Side-chain replacements in an antibody Fv against a DUF1934 protein

Target, a DUF1934 family protein from Mycoplasmatota: MKVQVDFSLMATDGTSIRFLTDGELTVEDNIRRLKFIEQTDAKLLTAIDIYTNKVKILRTGLIMMDMELNPQHETTLKMNTKEKFEMSMRCITDHLVIDDDYFEAIYQTEMDKEQGVYHQLKVTFKQDNTN

Starting Fv, with heavy (H:) and light (L:) chains each numbered sequentially: VH: EVQLVESGGGLIQPGGSLRLSCAASGLNLATTDMSWVRQAPGKGLEWVSVITKYGLAFYADSVKGRFTISRDNSKNTLYLQMNSLRAEDTAVYYCARENGGFDSWGQGTLVTVSS VL: DIQMTQSPSSLSASVGDRVTITCQASQDVIKYLNWYQQKPGKAPKLLIYDATNLHTGVPSRFSGSGSGTDFTFTISSLQPEDIATYYCQQDAKLPYTFGQGTRLEIK

All structures and outcomes here were computed, and none has been tested experimentally.

1. The first design made the replacement H:F58W in CDR-H2, where the phenylalanine lay against target Met10, Ala11 and Thr12. It ranked far worse than the start, which remained the current lead. No reliable binding mode emerged, so I could only suppose that the indole was too large for this spot.

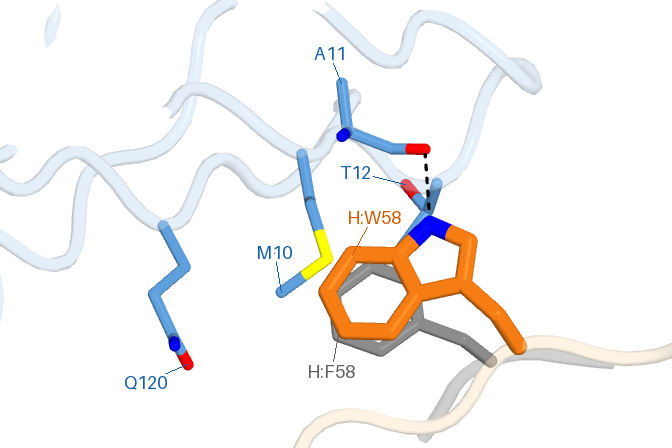
H:F58W beside target Met10, Ala11, Thr12 and Gln120, with the old side chain gray, the new one orange and target residues blue. Throughout, dashed lines are the polar contacts of just the one model drawn; some don't hold up in repeat predictions, and the text doesn't count them.

2. In the same loop, H:L56R replaced a leucine that touched target Ile106, Tyr118 and Gln120. Computed binding went down sharply, and the Fv could not be placed with confidence. A long, charged side chain was probably a poor match for this largely nonpolar patch.

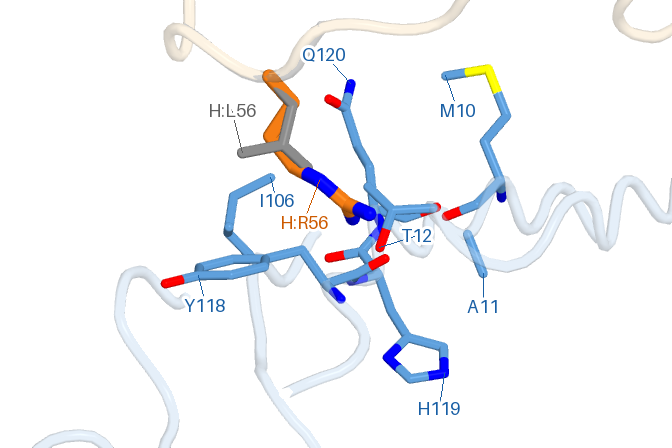
H:L56R superimposed on the earlier pose, near target Ile106, Tyr118 and Gln120.

3. H:T52I changed a CDR-H2 threonine that both rested against target Gln120 and hydrogen-bonded to it. The design ranked better and became the current lead. The isoleucine gave up the hydrogen bond but kept the packing, while L:Lys93 gained a hydrogen bond to the backbone of target Ser16. Nonpolar contact here may have been worth more than the hydroxyl, which has to shed water before it can bond to a partner.

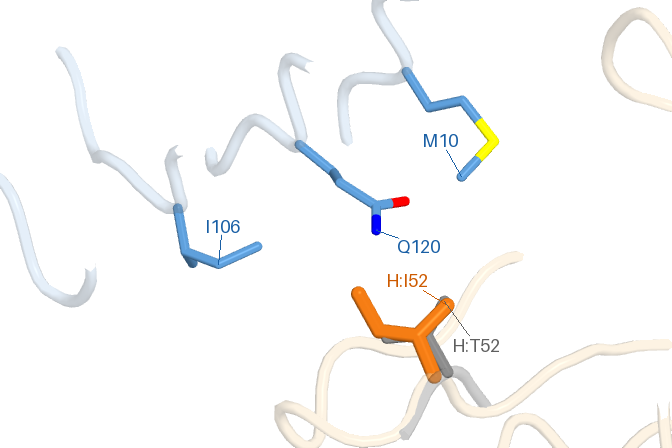
H:T52I with target Met10, Ile106 and Gln120.

4. The next design combined H:I52T, L:K31I and L:D91E. H:Ile52 had packed against target Gln120, L:Lys31 had no consistent partner, and L:Asp91 only grazed target Arg18. Together the replacements were predicted to impair binding. H:Thr52 recovered its hydrogen bond, and neither light-chain replacement added a contact. Two other hydrogen bonds disappeared, from the L:Ala92 backbone to target Arg18 and from L:Lys93 to target Ser16. I suspected the return to threonine, though this design did not isolate it.

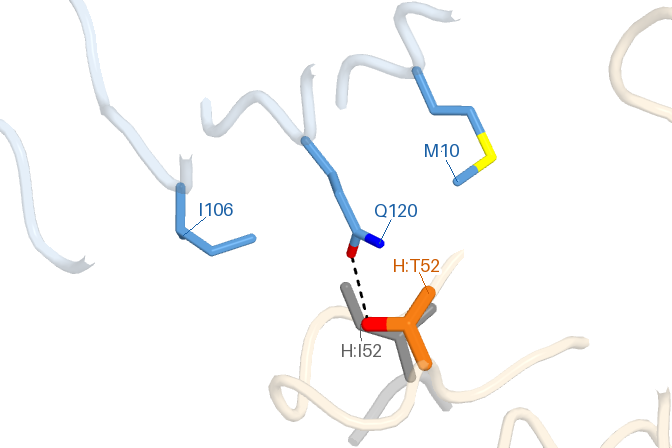
H:I52T with target Met10, Ile106 and Gln120.

5. H:L56F put an aromatic ring in place of the leucine, which in the current lead touched target Ile106 and Tyr118. This ranked far worse, with no dependable model of the complex. Since phenylalanine and arginine had both fared badly, size looked a likelier common cause than charge.

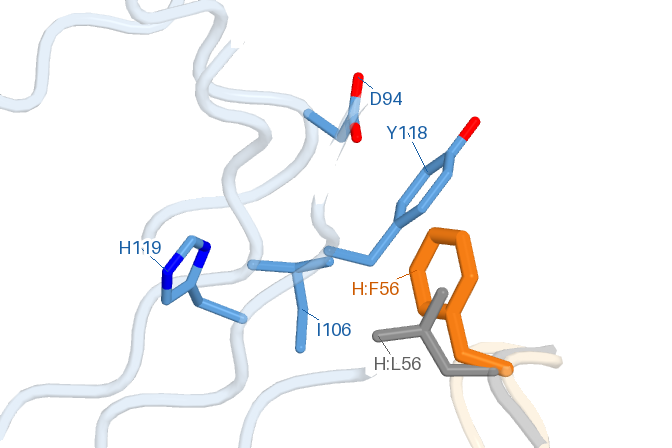
H:L56F among target Asp94, Ile106, Tyr118 and His119.

6. In CDR-L3, L:A92V enlarged an alanine whose backbone hydrogen-bonded to target Arg18. Computed binding fell steeply. The valine packed against that arginine, but the backbone bond was gone, as was the bond from L:Lys93 to target Ser16. A β-branched side chain may have nudged the loop away from its preferred position along the target strand.

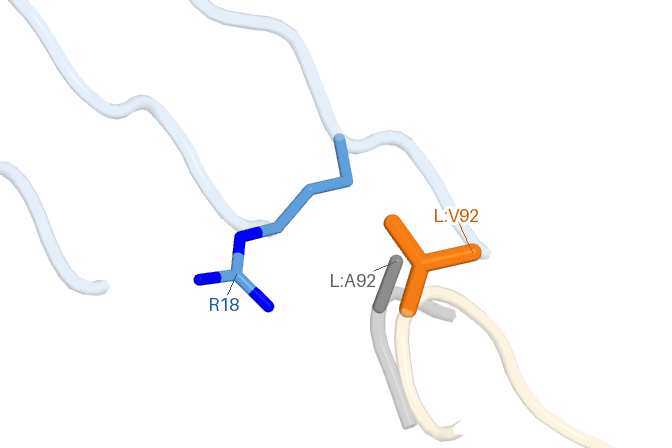
L:A92V next to target Arg18.

7. H:I52S, H:L56I and L:L94E came together. H:Ile52 had contacted target Gln120, and H:Leu56 target Ile106 and Tyr118, while L:Leu94 lay on target Met10 and made a backbone hydrogen bond to target Ser16. The combination was predicted to impair binding severely, and it gave no trustworthy pose. Trading two hydrophobic contacts for polar groups was a plausible cause, but no single replacement could be blamed.

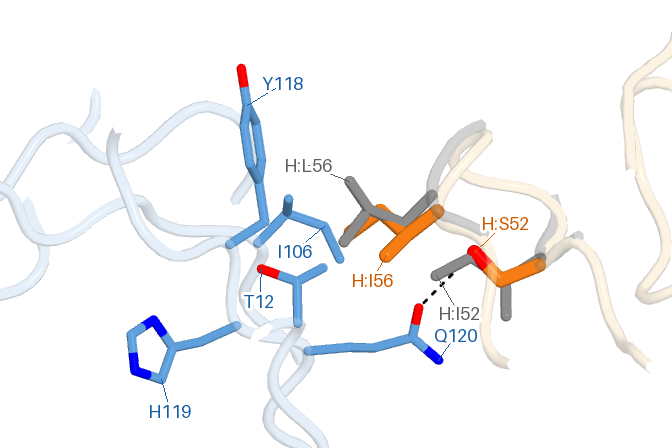
H:L56I and H:I52S near target Ile106, Tyr118 and Gln120.

8. H:L56V shortened the leucine lying against target Ile106 and Tyr118. Computed binding went up, and this design, which also carried H:Ile52, became the current lead. The valine kept only the contact with target Tyr118, so added packing did not explain the gain. Taken with the arginine and phenylalanine results, it suggested a tight site where a compact side chain let the loop settle more comfortably.

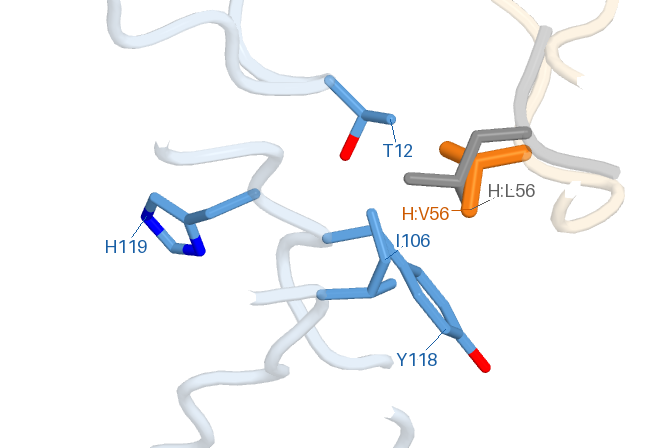
H:L56V with target Thr12, Ile106, Tyr118 and His119.

9. With L:A92I, isoleucine replaced the alanine whose main chain bonded to target Arg18. The design ranked far worse. As with valine, side-chain contact with the arginine took the place of the hydrogen bond, and L:Lys93 lost its bond to target Ser16. L:Ile30 also came away from target Phe19. Branched bulk here seemed to disturb the neighboring light-chain contacts.

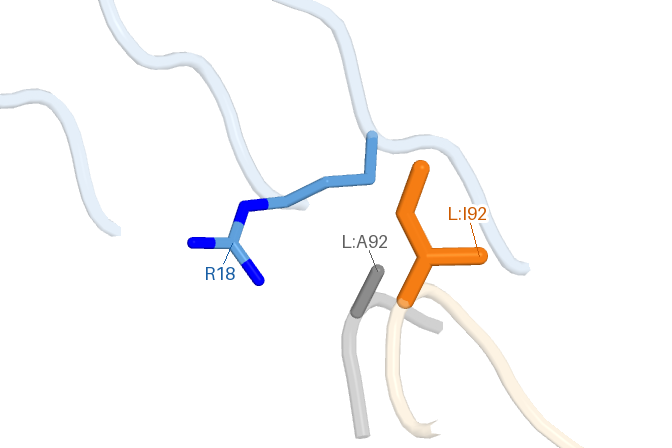
L:A92I next to target Arg18.

10. This design joined H:I52Q and H:V56Y to L:Y32N in CDR-L1. The two heavy-chain residues had touched target Gln120 and Tyr118, respectively, and L:Tyr32 had packed against and hydrogen-bonded to target Asp6 and Arg18. Predicted binding dropped a long way, leaving no pose firm enough to interpret. H:Tyr56 fitted the pattern of oversized residues at that position, although either of the other replacements could have contributed.

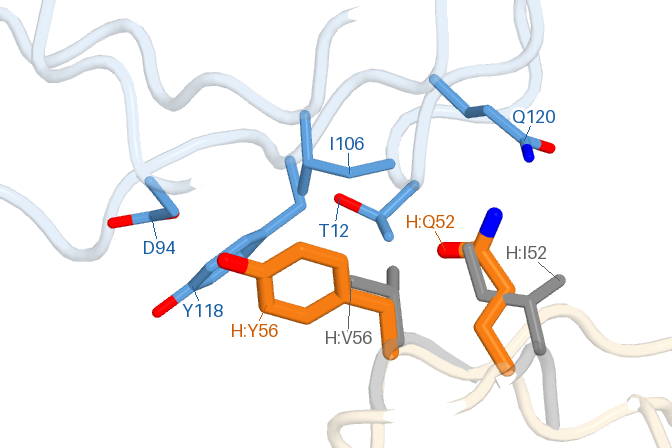
H:V56Y and H:I52Q superimposed on the earlier pose, near target Ile106, Tyr118 and Gln120.

11. L:L94R replaced the leucine that sat on target Met10 and bonded through its backbone to target Ser16. The ranking hardly moved, and the current lead was kept. Arginine preserved both interactions, presumably using its aliphatic stem against the methionine, and added a hydrogen bond to target Gln120. L:Lys93 picked up contact with target Ile17 but lost its bond to target Ser16. The gains and losses may simply have cancelled.

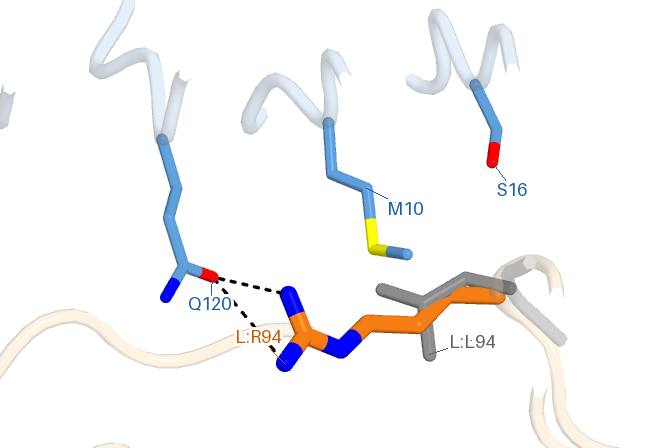
L:L94R with target Met10, Ser16 and Gln120.

12. In CDR-H3, H:E98N removed the charge from a residue with no persistent target contact. Computed binding was essentially unchanged, and the replacement was not carried forward. The asparagine found no regular partner either, which probably explained the indifference.

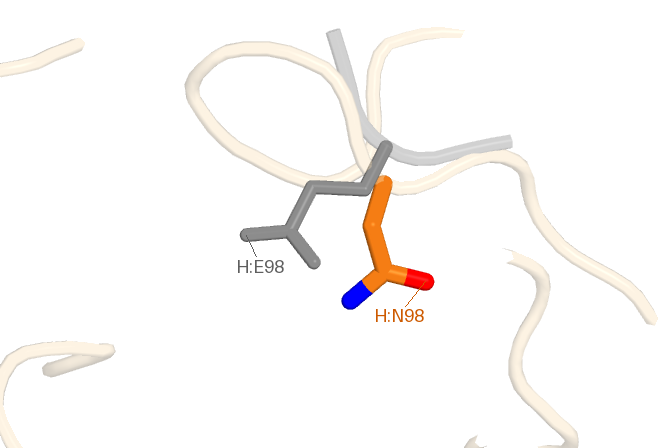
H:E98N, with no target residue near enough to be drawn.

13. H:I52T, this time alone, exchanged the isoleucine against target Gln120 for the original threonine. It ranked far worse than the current lead. The hydrogen bond to that glutamine returned, but H:Val56 shifted from target Tyr118 to Ile106, and L:Lys93 lost its bond to target Ser16. I inferred that the isoleucine helped seat both chains in a way the local hydrogen bond could not.

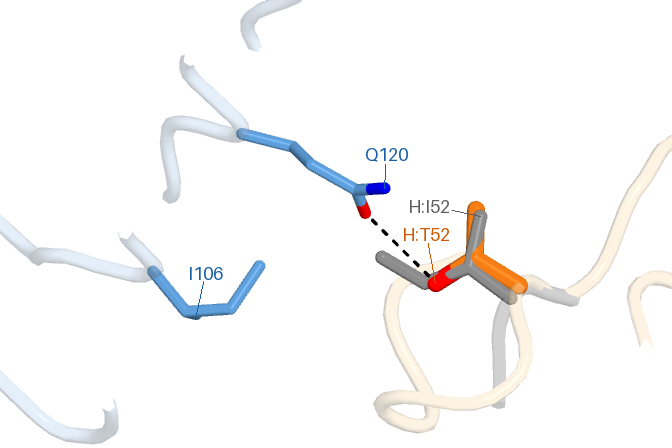
H:I52T beside target Ile106 and Gln120.

14. H:F58M was combined with L:I30V and L:Y32N. H:Phe58 had covered target Met10, Ala11 and Thr12, L:Ile30 had touched target Phe19 and Leu20, and L:Tyr32 had engaged target Asp6 and Arg18. The set was predicted to impair binding greatly, and the placement of the Fv became uncertain. Removing two aromatic rings and trimming a third side chain may have cost too much packing, though the effects could not be separated.

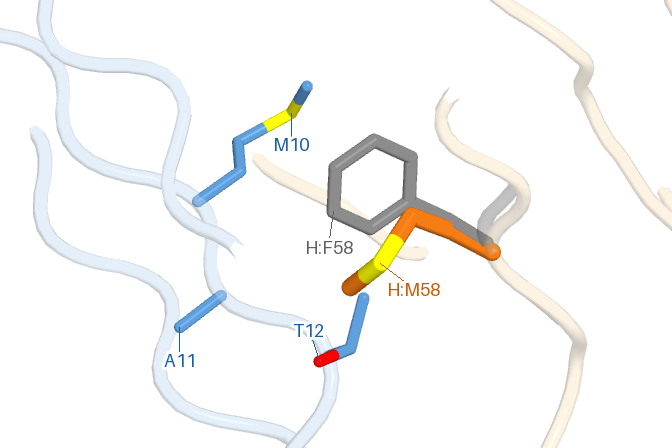
H:F58M superimposed on the earlier pose, with target Met10, Ala11 and Thr12.

15. L:I30Y, L:Y32F and L:L94I were made together. L:Ile30 had rested on target Phe19 and Leu20, L:Tyr32 had hydrogen-bonded to target Asp6 and Arg18, and L:Leu94 had contacted target Met10 and Ser16. The design ranked better and took over as the current lead. L:Tyr30 and L:Ile94 kept their predecessors' partners, while L:Phe32 gave up both hydrogen bonds and lay against target Arg18 and Leu20. L:Ala92 gained packing against target Arg18. L:Lys93 lost its bond to target Ser16, which was evidently dispensable. A better nonpolar fit around target Arg18 to Leu20 was a reasonable explanation, but the credit belonged to the three replacements jointly.

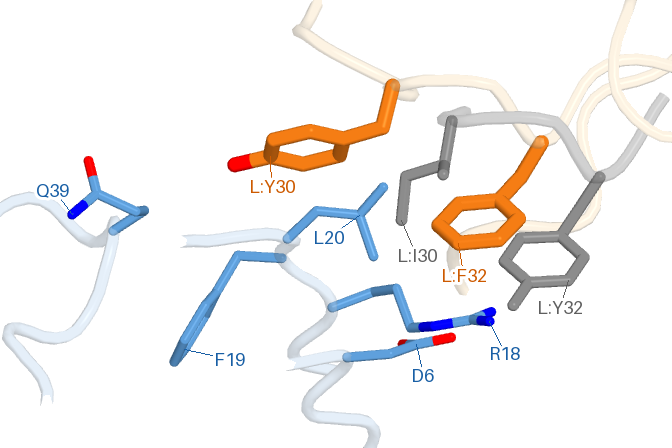
L:I30Y and L:Y32F with target Asp6, Arg18, Phe19, Leu20 and Gln39.

16. L:F32R replaced the ring lying on target Arg18 and Leu20. Computed binding went down heavily, and no convincing complex was obtained. Although target Asp6 was nearby as a possible salt-bridge partner, losing the ring and bringing a positive charge beside target Arg18 probably mattered more.

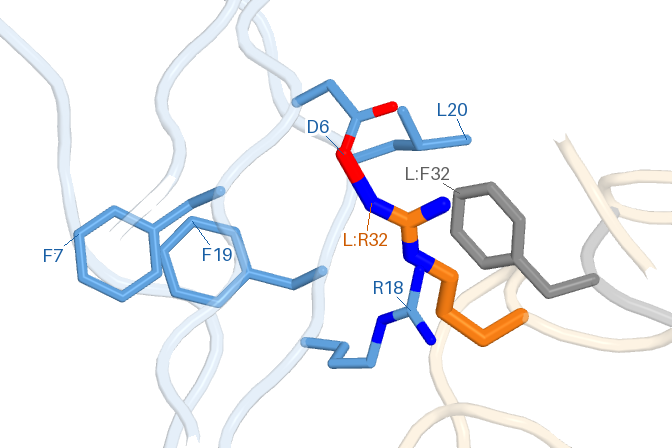
L:F32R near target Asp6, Arg18 and Leu20.

17. L:Y96W enlarged a CDR-L3 tyrosine that only brushed target Met10. It ranked about level with the current lead, which was retained. The tryptophan made equally marginal contact, suggesting that this position lay too far from the target for a larger ring to help.

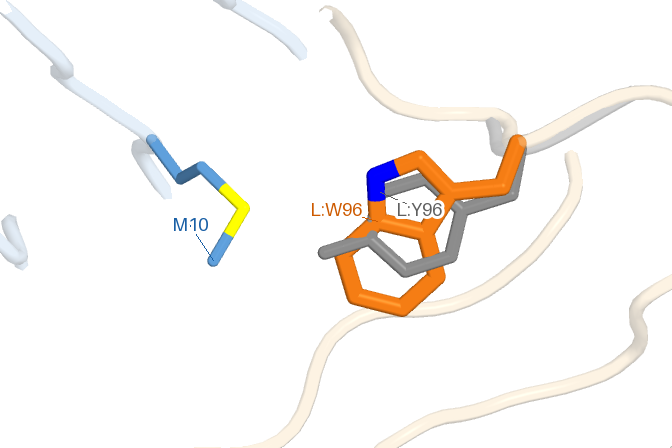
L:Y96W near target Met10.

The best design overall was design 15, which carried H:T52I, H:L56V, L:I30Y, L:Y32F and L:L94I. It ranked far better than the start, and its interface was predicted with confidence.

Its sequence: VH: EVQLVESGGGLIQPGGSLRLSCAASGLNLATTDMSWVRQAPGKGLEWVSVIIKYGVAFYADSVKGRFTISRDNSKNTLYLQMNSLRAEDTAVYYCARENGGFDSWGQGTLVTVSS VL: DIQMTQSPSSLSASVGDRVTITCQASQDVYKFLNWYQQKPGKAPKLLIYDATNLHTGVPSRFSGSGSGTDFTFTISSLQPEDIATYYCQQDAKIPYTFGQGTRLEIK

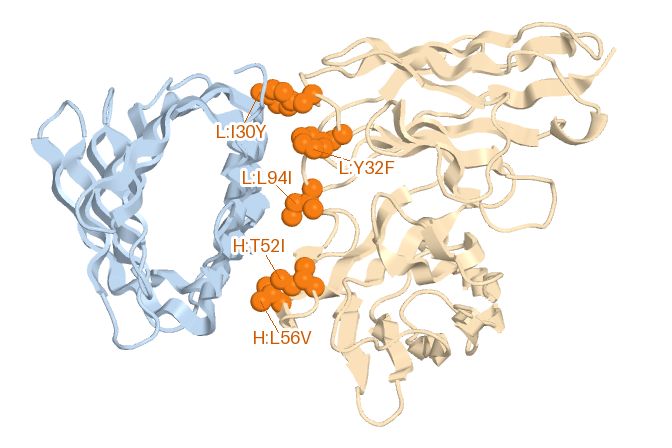
The whole final complex, with the target pale blue, the Fv pale orange and side chains that differ from the start as orange spheres.

The predictions favored closely fitted, mostly nonpolar side chains laid across the target's strands. In CDR-H2, that meant H:Ile52 against target Gln120, a compact H:Val56 against target Tyr118, and H:Phe58 over target Met10 to Thr12. H:Tyr54 packed against target His95, Glu104 and Ile106 and hydrogen-bonded to the glutamate, but it was never varied.

On the light chain, the favored combination placed aromatic rings at L:30 and L:32 over target Arg18 to Leu20, a small L:Ala92 beside target Arg18, and L:Lys93 against target Ser16. L:94 accepted leucine, isoleucine or arginine, each offering aliphatic surface to target Met10 while the backbone bonded to target Ser16.

The models disfavored threonine at H:52, large residues at H:56, tryptophan at H:58, arginine at L:32 and β-branched residues at L:92, while the replacements at H:98 and L:96 made little difference. On this surface, predicted binding seemed to depend more on side chains of the right size and shape than on extra hydrogen bonds.